Researcher: The target is the DUF6933 domain-containing protein from Algoriphagus.

Target sequence: MTLSLYSSKKLLPHLGKKFVSENPEVDPNSVHPIYCWYADVYFLNRAKYLIICNEVSRFSLCLGPYKVDPKANFMNHFKKVLEEKLKEILPDYMDYFKSINGYGRLTQTHRGAMANLSRLKIDLDYSKSYYLAFENRQLDLPLDFEDQAETFTTRNGEKGYFRPAENFVRRWNDFKSEQMG

Starting nanobody, numbered sequentially along the chain: QVQLVESGGGSVQAGGSLRLSCAASGRTFSLVPIAWFRQAPGKERENVAVILFGLGKPYYAESVKGRFTISRDNAKNTVYLQMNSLKPEDTAVYYCAANDPDTKAAVQAEDIAYWGQGTQVTVSS

Computed backbone of the complex, before any changes:
Amino acid sequence: MTLSLYSSKKLLPHLGKKFVSENPEVDPNSVHPIYCWYADVYFLNRAKYLIICNEVSRFSLCLGPYKVDPKANFMNHFKKVLEEKLKEILPDYMDYFKSINGYGRLTQTHRGAMANLSRLKIDLDYSKSYYLAFENRQLDLPLDFEDQAETFTTRNGEKGYFRPAENFVRRWNDFKSEQMG
Amino acid sequence: QVQLVESGGGSVQAGGSLRLSCAASGRTFSLVPIAWFRQAPGKERENVAVILFGLGKPYYAESVKGRFTISRDNAKNTVYLQMNSLKPEDTAVYYCAANDPDTKAAVQAEDIAYWGQGTQVTVSS
Repeated sequence: MTLSLYSSKKLLPHLGKKFVSENPEVDPNSVHPIYCWYADVYFLNRAKYLIICNEVSRFSLCLGPYKVDPKANFMNHFKKVLEEKLKEILPDYMDYFKSINGYGRLTQTHRGAMANLSRLKIDLDYSKSYYLAFENRQLDLPLDFEDQAETFTTRNGEKGYFRPAENFVRRWNDFKSEQMG
Repeated sequence: QVQLVESGGGSVQAGGSLRLSCAASGRTFSLVPIAWFRQAPGKERENVAVILFGLGKPYYAESVKGRFTISRDNAKNTVYLQMNSLKPEDTAVYYCAANDPDTKAAVQAEDIAYWGQGTQVTVSS
């Protein structure tokens, strides 16, 4: 599998031409959506943070702070942070990474994933005031990111809510079942 | 424009529970934080709970933490305030409140653009 990333127009200049040259364009149909990730940039306290959303689960990460633009080998850093996060939620997380044999760049946006990131940016903006007013502290990224990103979603045709991390686990289990077939 | 209509107020004994509802209408409901404020007799309105864009982290004033739960049902355009372990000092008119998407957070009463009519909550000893 190719670990694949889409960069928003706003983020792409900050990743620079090394991101483009190091990561070949992938055909979206050649990679399973659970390996497809969509990224945007968020600015807080004179630093940059990358917020990155999984295509199928809406499970999201925050990378940073970056006082300067990210360096070469960004996909290695993303993969490392992803491994740390999946280790917390997925007992068989190593199988996700064993299947990765390269990095790729997605050039087509995903409306649902990017809409989720836009919502998160709005919530983060409001959170600055609410952490200060109600908790007498400042919003601290990436530490506070999970509280904002782990929102409830409704499954297709089912009553109820589940968190994006739970949805990632369910979608990963579906993918493994397809592989066994 | 946002319209907010509260319901579920009433009288209850100390230690009891009530659930308030805020039905919201307008183009911006799903984009803005919704807050509950309350005003006891002779006091200023105070912010007691806020919920972000339906799916975000809730925030609570210290005086209600652990007793009140704010929640949001985007399918019904409704925000709820579940009030448990009610005390006589919770007696107040409760207001649902919101701002426009382009404004600051709904922290202080002076900054609120849209108010509901209010619903009375009375807690007797």

Every structure and binding outcome discussed here comes from computation; none has been measured.

Researcher: The first variant is V50F + K57H, with both mutations in CDR2. How does it compare with the starting design, our first baseline?

Modeller: It ranks about level, so the pair is predicted to be harmless, and the baseline stays as it is. In the baseline, the binder's Val50 packs against the target's Tyr130 and Phe134, and Phe50 keeps both contacts. Lys57 forms a salt bridge with the target's Glu135 and packs on Tyr131 and Asp147. His57 gives up that salt bridge but hydrogen-bonds to Asp147 and Thr151. A plausible reading is that one set of polar contacts replaces the other, while a larger nonpolar side chain still suits the aromatic surface under position 50.

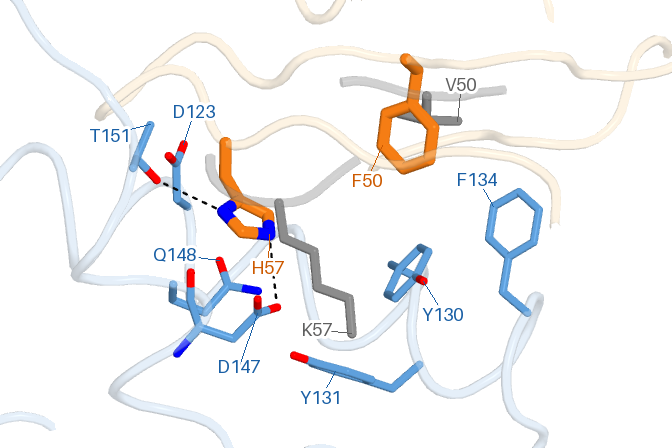
Close-up of V50F + K57H, with the old side chains in gray, the new ones in orange and target residues, including Tyr130, Phe134, Asp147 and Thr151, in blue. Here and below, any dashes link polar atoms that lie close in one sampled model; the text goes by what most predictions agree on, which may be fewer bonds.

Researcher: Next is V50R + P101D, which puts a charge in CDR2 and another in CDR3.

Modeller: This variant ranks far lower, and the baseline is kept. Val50 sits against Tyr130 and Phe134 of the target, while the backbone of the binder's Pro101 hydrogen-bonds to Tyr126. With both mutations in place, the model no longer finds a placement it trusts, so there are no new contacts to read. Arginine's charge probably suits the aromatic pair poorly where valine and phenylalanine are tolerated, but the two mutations are not separated here.

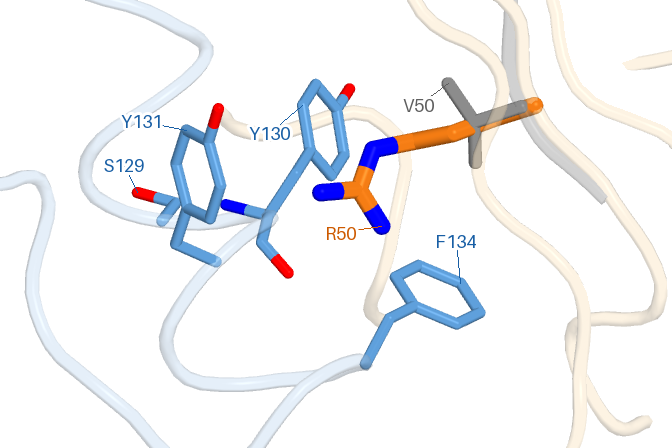
Close-up of V50R, laid onto the earlier design's pose, beside the target's Ser129, Tyr130, Tyr131 and Phe134.

Researcher: What about T103S, a small trim in CDR3?

Modeller: It ranks higher and becomes the new baseline. The contacts don't say why. Residue 103 is only marginally in touch with the target's Tyr126, as threonine or as serine. Elsewhere the model even loses two contacts: Lys57 no longer packs on Tyr131, and Tyr59 no longer hydrogen-bonds to Ser127. Serine is smaller and keeps the hydroxyl, so the change is mild, but the source of the predicted gain stays open.

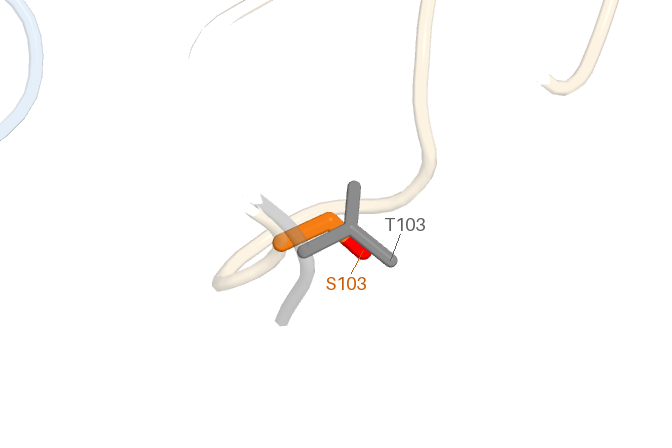
Close-up of T103S, with no target residue close enough to be drawn.

Researcher: With Ser103 in the baseline, the next variant is A106G, also in CDR3.

Modeller: Harmful, and by a wide margin; the baseline doesn't change. Ala106 uses its backbone to hydrogen-bond to the target's Tyr130. Glycine has a backbone too, so the mutation removes only a methyl group, yet the predicted complex loses its reliable arrangement. The listed contacts can't explain so large a drop.

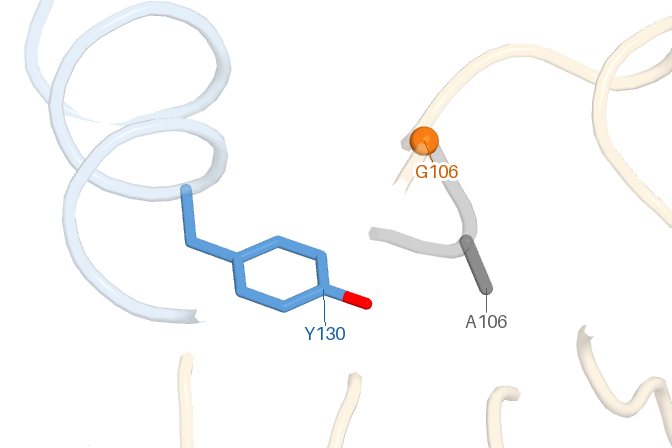
Close-up of A106G beside the target's Tyr130.

Researcher: Now G54R, which places a long, positively charged side chain in CDR2.

Modeller: On this baseline it ranks far lower, so Gly54 stays. The backbone of Gly54 hydrogen-bonds to the target's Asp123. Arginine could in principle pair with that acidic residue, but the model reaches no dependable pose. Perhaps the side chain is simply too bulky for the space this binding arrangement leaves.

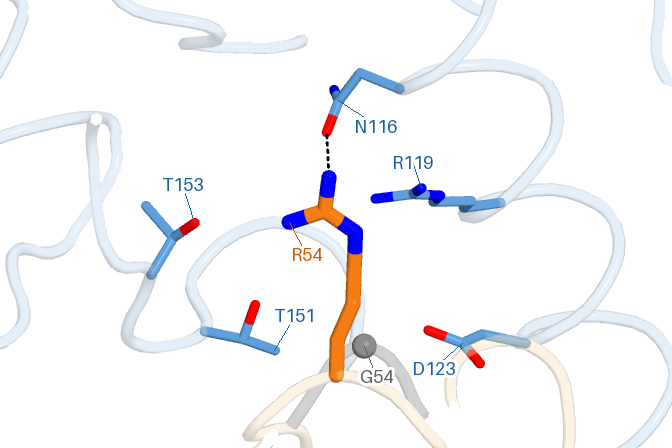
Close-up of G54R near the target's Asn116, Arg119, Asp123, Thr151 and Thr153.

Researcher: And V50S + G54Q, two polar replacements in CDR2?

Modeller: Also far lower, with nothing carried forward. Val50 is the residue on Tyr130 and Phe134, and Gly54 is the one whose backbone reaches Asp123. Again the model can't place the binder with confidence. Serine is smaller and more polar than valine, so it likely gives the two aromatic residues less to pack against. Glutamine adds bulk at 54 without a charge. Either mutation could be responsible, or both.

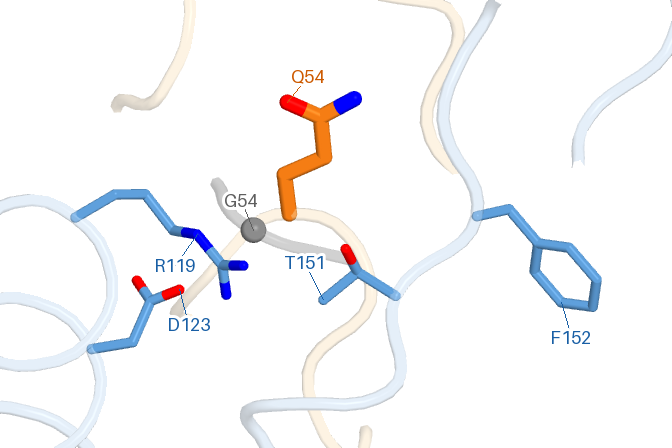
Close-up of G54Q, laid onto the earlier design's pose, near the target's Arg119, Asp123, Thr151 and Phe152.

Researcher: The next variant changes four positions: V32L + L52W + F53L + K57P. The first is in CDR1 and the rest are in CDR2.

Modeller: It ranks far lower than the baseline, which remains in place. Before the change, Leu52 packs on the target's Asp123 and Tyr130, Phe53 packs on Arg119, and Lys57 holds the salt bridge with Glu135. Val32 has only slight contact with Tyr126. The variant yields no trustworthy pose. One likely contributor is K57P, since proline has no polar side chain to replace lysine's, whereas histidine at 57 does. With four mutations together, that remains a guess.

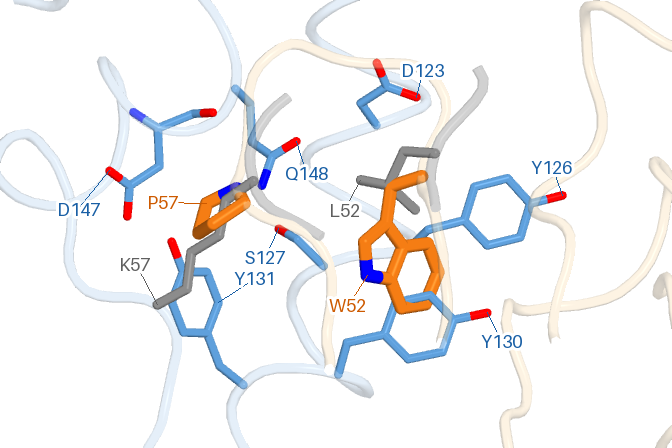
Close-up of L52W and K57P, laid onto the earlier design's pose, near target residues including Asp123, Tyr126, Tyr130 and Asp147.

Researcher: Here is another set of four: P33M + G54R + A105P + A106G, covering all three CDRs. Two of these have been tried alone.

Modeller: Together they rank higher, and all four join the baseline. The binder shifts on the target. Arg54 now forms a salt bridge with Asp123, where Gly54 had offered a backbone hydrogen bond. Met33 keeps Pro33's packing on Tyr126 but not on Tyr130. Pro105 packs on Asp125, Tyr126 and Ser129, while Gly106 loses the backbone hydrogen bond to Tyr130. Val32 also gains packing on Ile122 and Tyr126. G54R and A106G are each predicted to be very harmful alone, so their effect evidently depends on the surroundings. The shifted pose may give arginine the room to use its charge, but no variant shows which partner mutation matters.

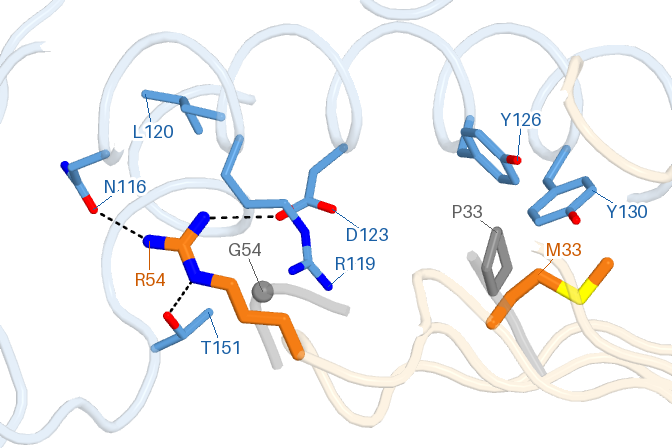
Close-up of P33M and G54R near target residues including Arg119, Asp123, Tyr126 and Tyr130.

Researcher: From this new baseline, take S30F + V32I + L52P + P105L.

Modeller: It ranks far lower, and none of the four is adopted. Val32 packs on the target's Ile122 and Tyr126, Leu52 on Tyr126 and Tyr130, and Pro105 on Asp125, Tyr126 and Ser129. Ser30 has no steady contact. The model finds no convincing pose for the variant. Three contacting positions change at once, so the loss can't be assigned. Proline at 52 is smaller than leucine and may fill the space beside the two tyrosines less well.

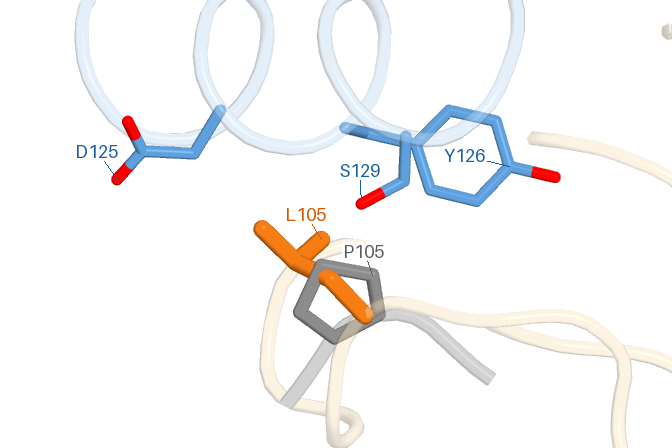
Close-up of P105L beside the target's Asp125, Tyr126 and Ser129.

Researcher: How does L31Y + V50M + R54Y + P101T fare?

Modeller: Far below the baseline, which stands. Arg54 has its salt bridge with Asp123, Val50 rests on Tyr130 and Phe134, and Pro101 packs on Ile122; Leu31 is only loosely near Arg119. The predicted pose becomes unreliable. Tyrosine can't supply arginine's positive charge opposite Asp123, which is a reasonable suspect, though the other three mutations may matter as much.

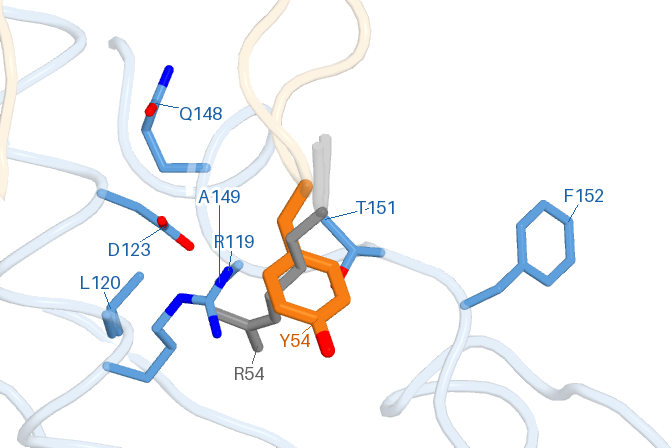
Close-up of R54Y, laid onto the earlier design's pose, near target residues including Arg119, Asp123, Gln148 and Phe152.

Researcher: A single mutation now, N99F in CDR3.

Modeller: N99F ranks lower, a plain drop rather than a collapse, and Asn99 is retained. Phe99 does gain packing on the target's Tyr126, which Asn99 only grazes. In exchange, Val32 loses Ile122, Asn47 loses Phe134 and Val50 loses Tyr130. The likely lesson is that a bulky aromatic side chain can win its own contact while disturbing its neighbors'.

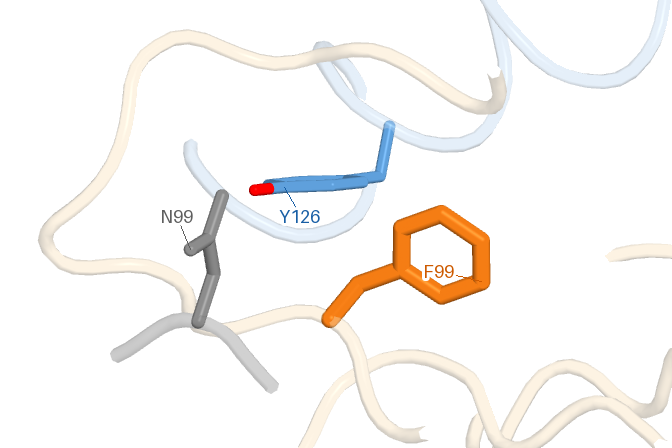
Close-up of N99F beside the target's Tyr126.

Researcher: Does the picture change with F53L + N99F?

Modeller: Not in direction: this variant also ranks lower than the baseline, so neither mutation is taken up. Residue 53 has no steady target contact before or after. Phe99 again packs on Tyr126, and again Val32 loses Ile122 and Asn47 loses Phe134. Tyr59 also loses its packing on Tyr130, although Met33 and Lys57 gain contact there. That fits the same inference about bulk at 99, and leaves the effect of F53L unclear.

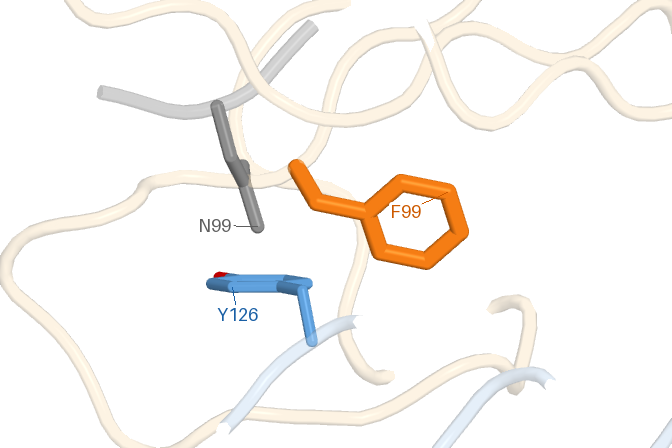
Close-up of N99F, in the variant with F53L, beside the target's Tyr126.

Researcher: Consider F29H + V32F + R54K + P101S.

Modeller: It ranks far lower and the baseline is unchanged. Val32 packs on Ile122 and Tyr126, Arg54 pairs with Asp123, and Pro101 packs on Ile122, while Phe29 is barely in reach of Arg119. No credible pose emerges. Lysine keeps the positive charge at 54, so lost charge there can't be the explanation. Serine for proline may weaken the nonpolar contact with Ile122, but the mutations aren't isolated.

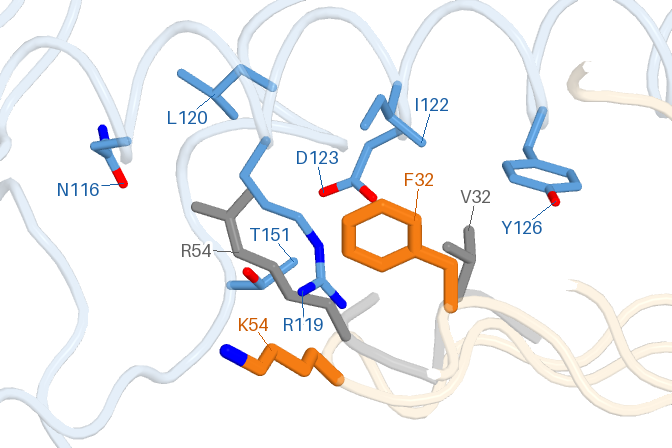
Close-up of V32F and R54K near target residues including Arg119, Ile122, Asp123 and Tyr126.

Researcher: Then F53L + P58T, both in CDR2.

Modeller: The pair is predicted to be helpful. It ranks higher, and both mutations enter the baseline. Neither position touches the target steadily, before or after, so the contacts offer no reason. Nor can the gain be divided between them.

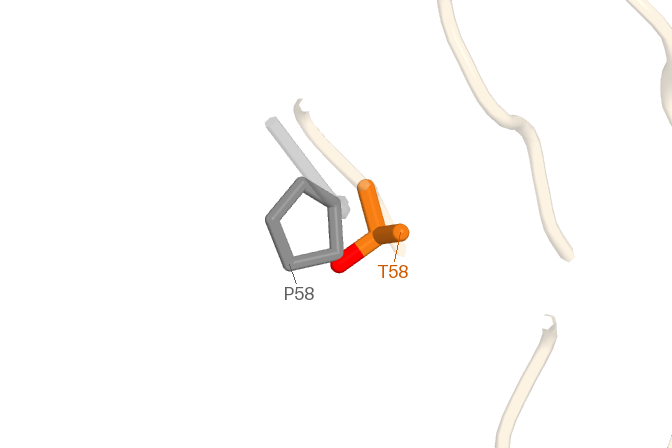
Close-up of P58T, with no target residue close enough to be drawn.

Researcher: On that baseline, what does G56R + N99F do?

Modeller: It ranks far lower, so Gly56 and Asn99 stay. Arg56 makes no steady contact with the target. Phe99 packs on Tyr126, as Asn99 already does here, while Val32 loses Ile122, Asn47 loses Phe134 and Leu52 loses Tyr126. Bulk at 99 again looks costly. Whether G56R deepens the drop can't be told.

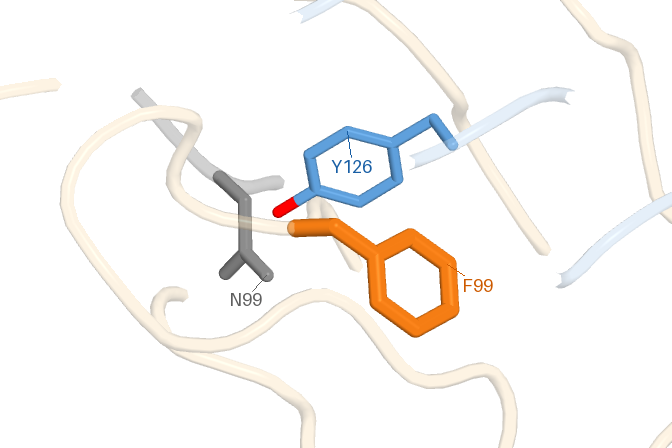
Close-up of N99F, in the variant with G56R, beside the target's Tyr126.

Researcher: Which design stands as the overall best?

Modeller: The baseline carrying P33M + F53L + G54R + P58T + T103S + A105P + A106G. It ranks far higher than the starting design, with a confident predicted interface.

Final sequence: QVQLVESGGGSVQAGGSLRLSCAASGRTFSLVMIAWFRQAPGKERENVAVILLRLGKTYYAESVKGRFTISRDNAKNTVYLQMNSLKPEDTAVYYCAANDPDSKPGVQAEDIAYWGQGTQVTVSS

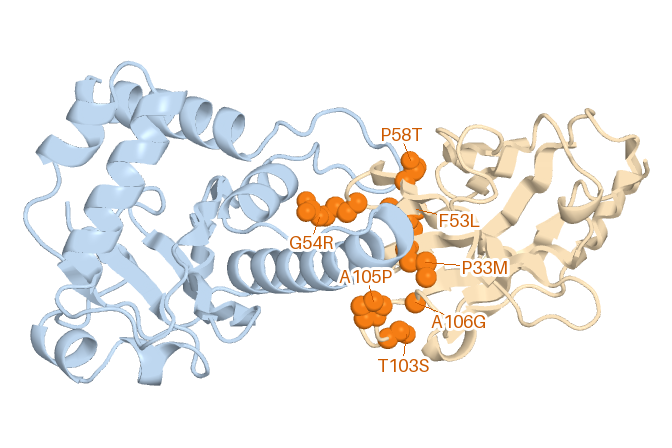
The whole final complex, with the target in pale blue, the binder in pale orange and the side chains that differ from the start as orange spheres.

Researcher: So what does this target want from a binder?

Modeller: The predictions favor nonpolar side chains over the target's aromatic patch. Val50 covers Tyr130 and Phe134, Leu52 covers Tyr126 and Tyr130, and Val32 and Met33 lie against Tyr126. Val32 and Pro101 also meet Ile122. At 50, phenylalanine is tolerated alongside K57H, while variants with arginine or serine there fall far, always with a second mutation present.

Around the patch, positive charge suits the acidic residues. Arg54 pairs with Asp123 and Lys57 with Asp147 in the final model. Arginine at 54 depends on context, failing alone on the earlier baseline. Histidine at 57 looks acceptable; proline appears only in a variant that fails.

Position 99 favors asparagine over phenylalanine, the most consistent warning here: every variant with N99F ranks lower. In CDR3, the backbones of Ser103 and Lys104 hydrogen-bond to Tyr126, and Pro105 and Val107 add packing, so that loop's shape probably matters as well as its side chains. The gains from T103S and from F53L + P58T remain unexplained, and are better kept as observations than turned into rules.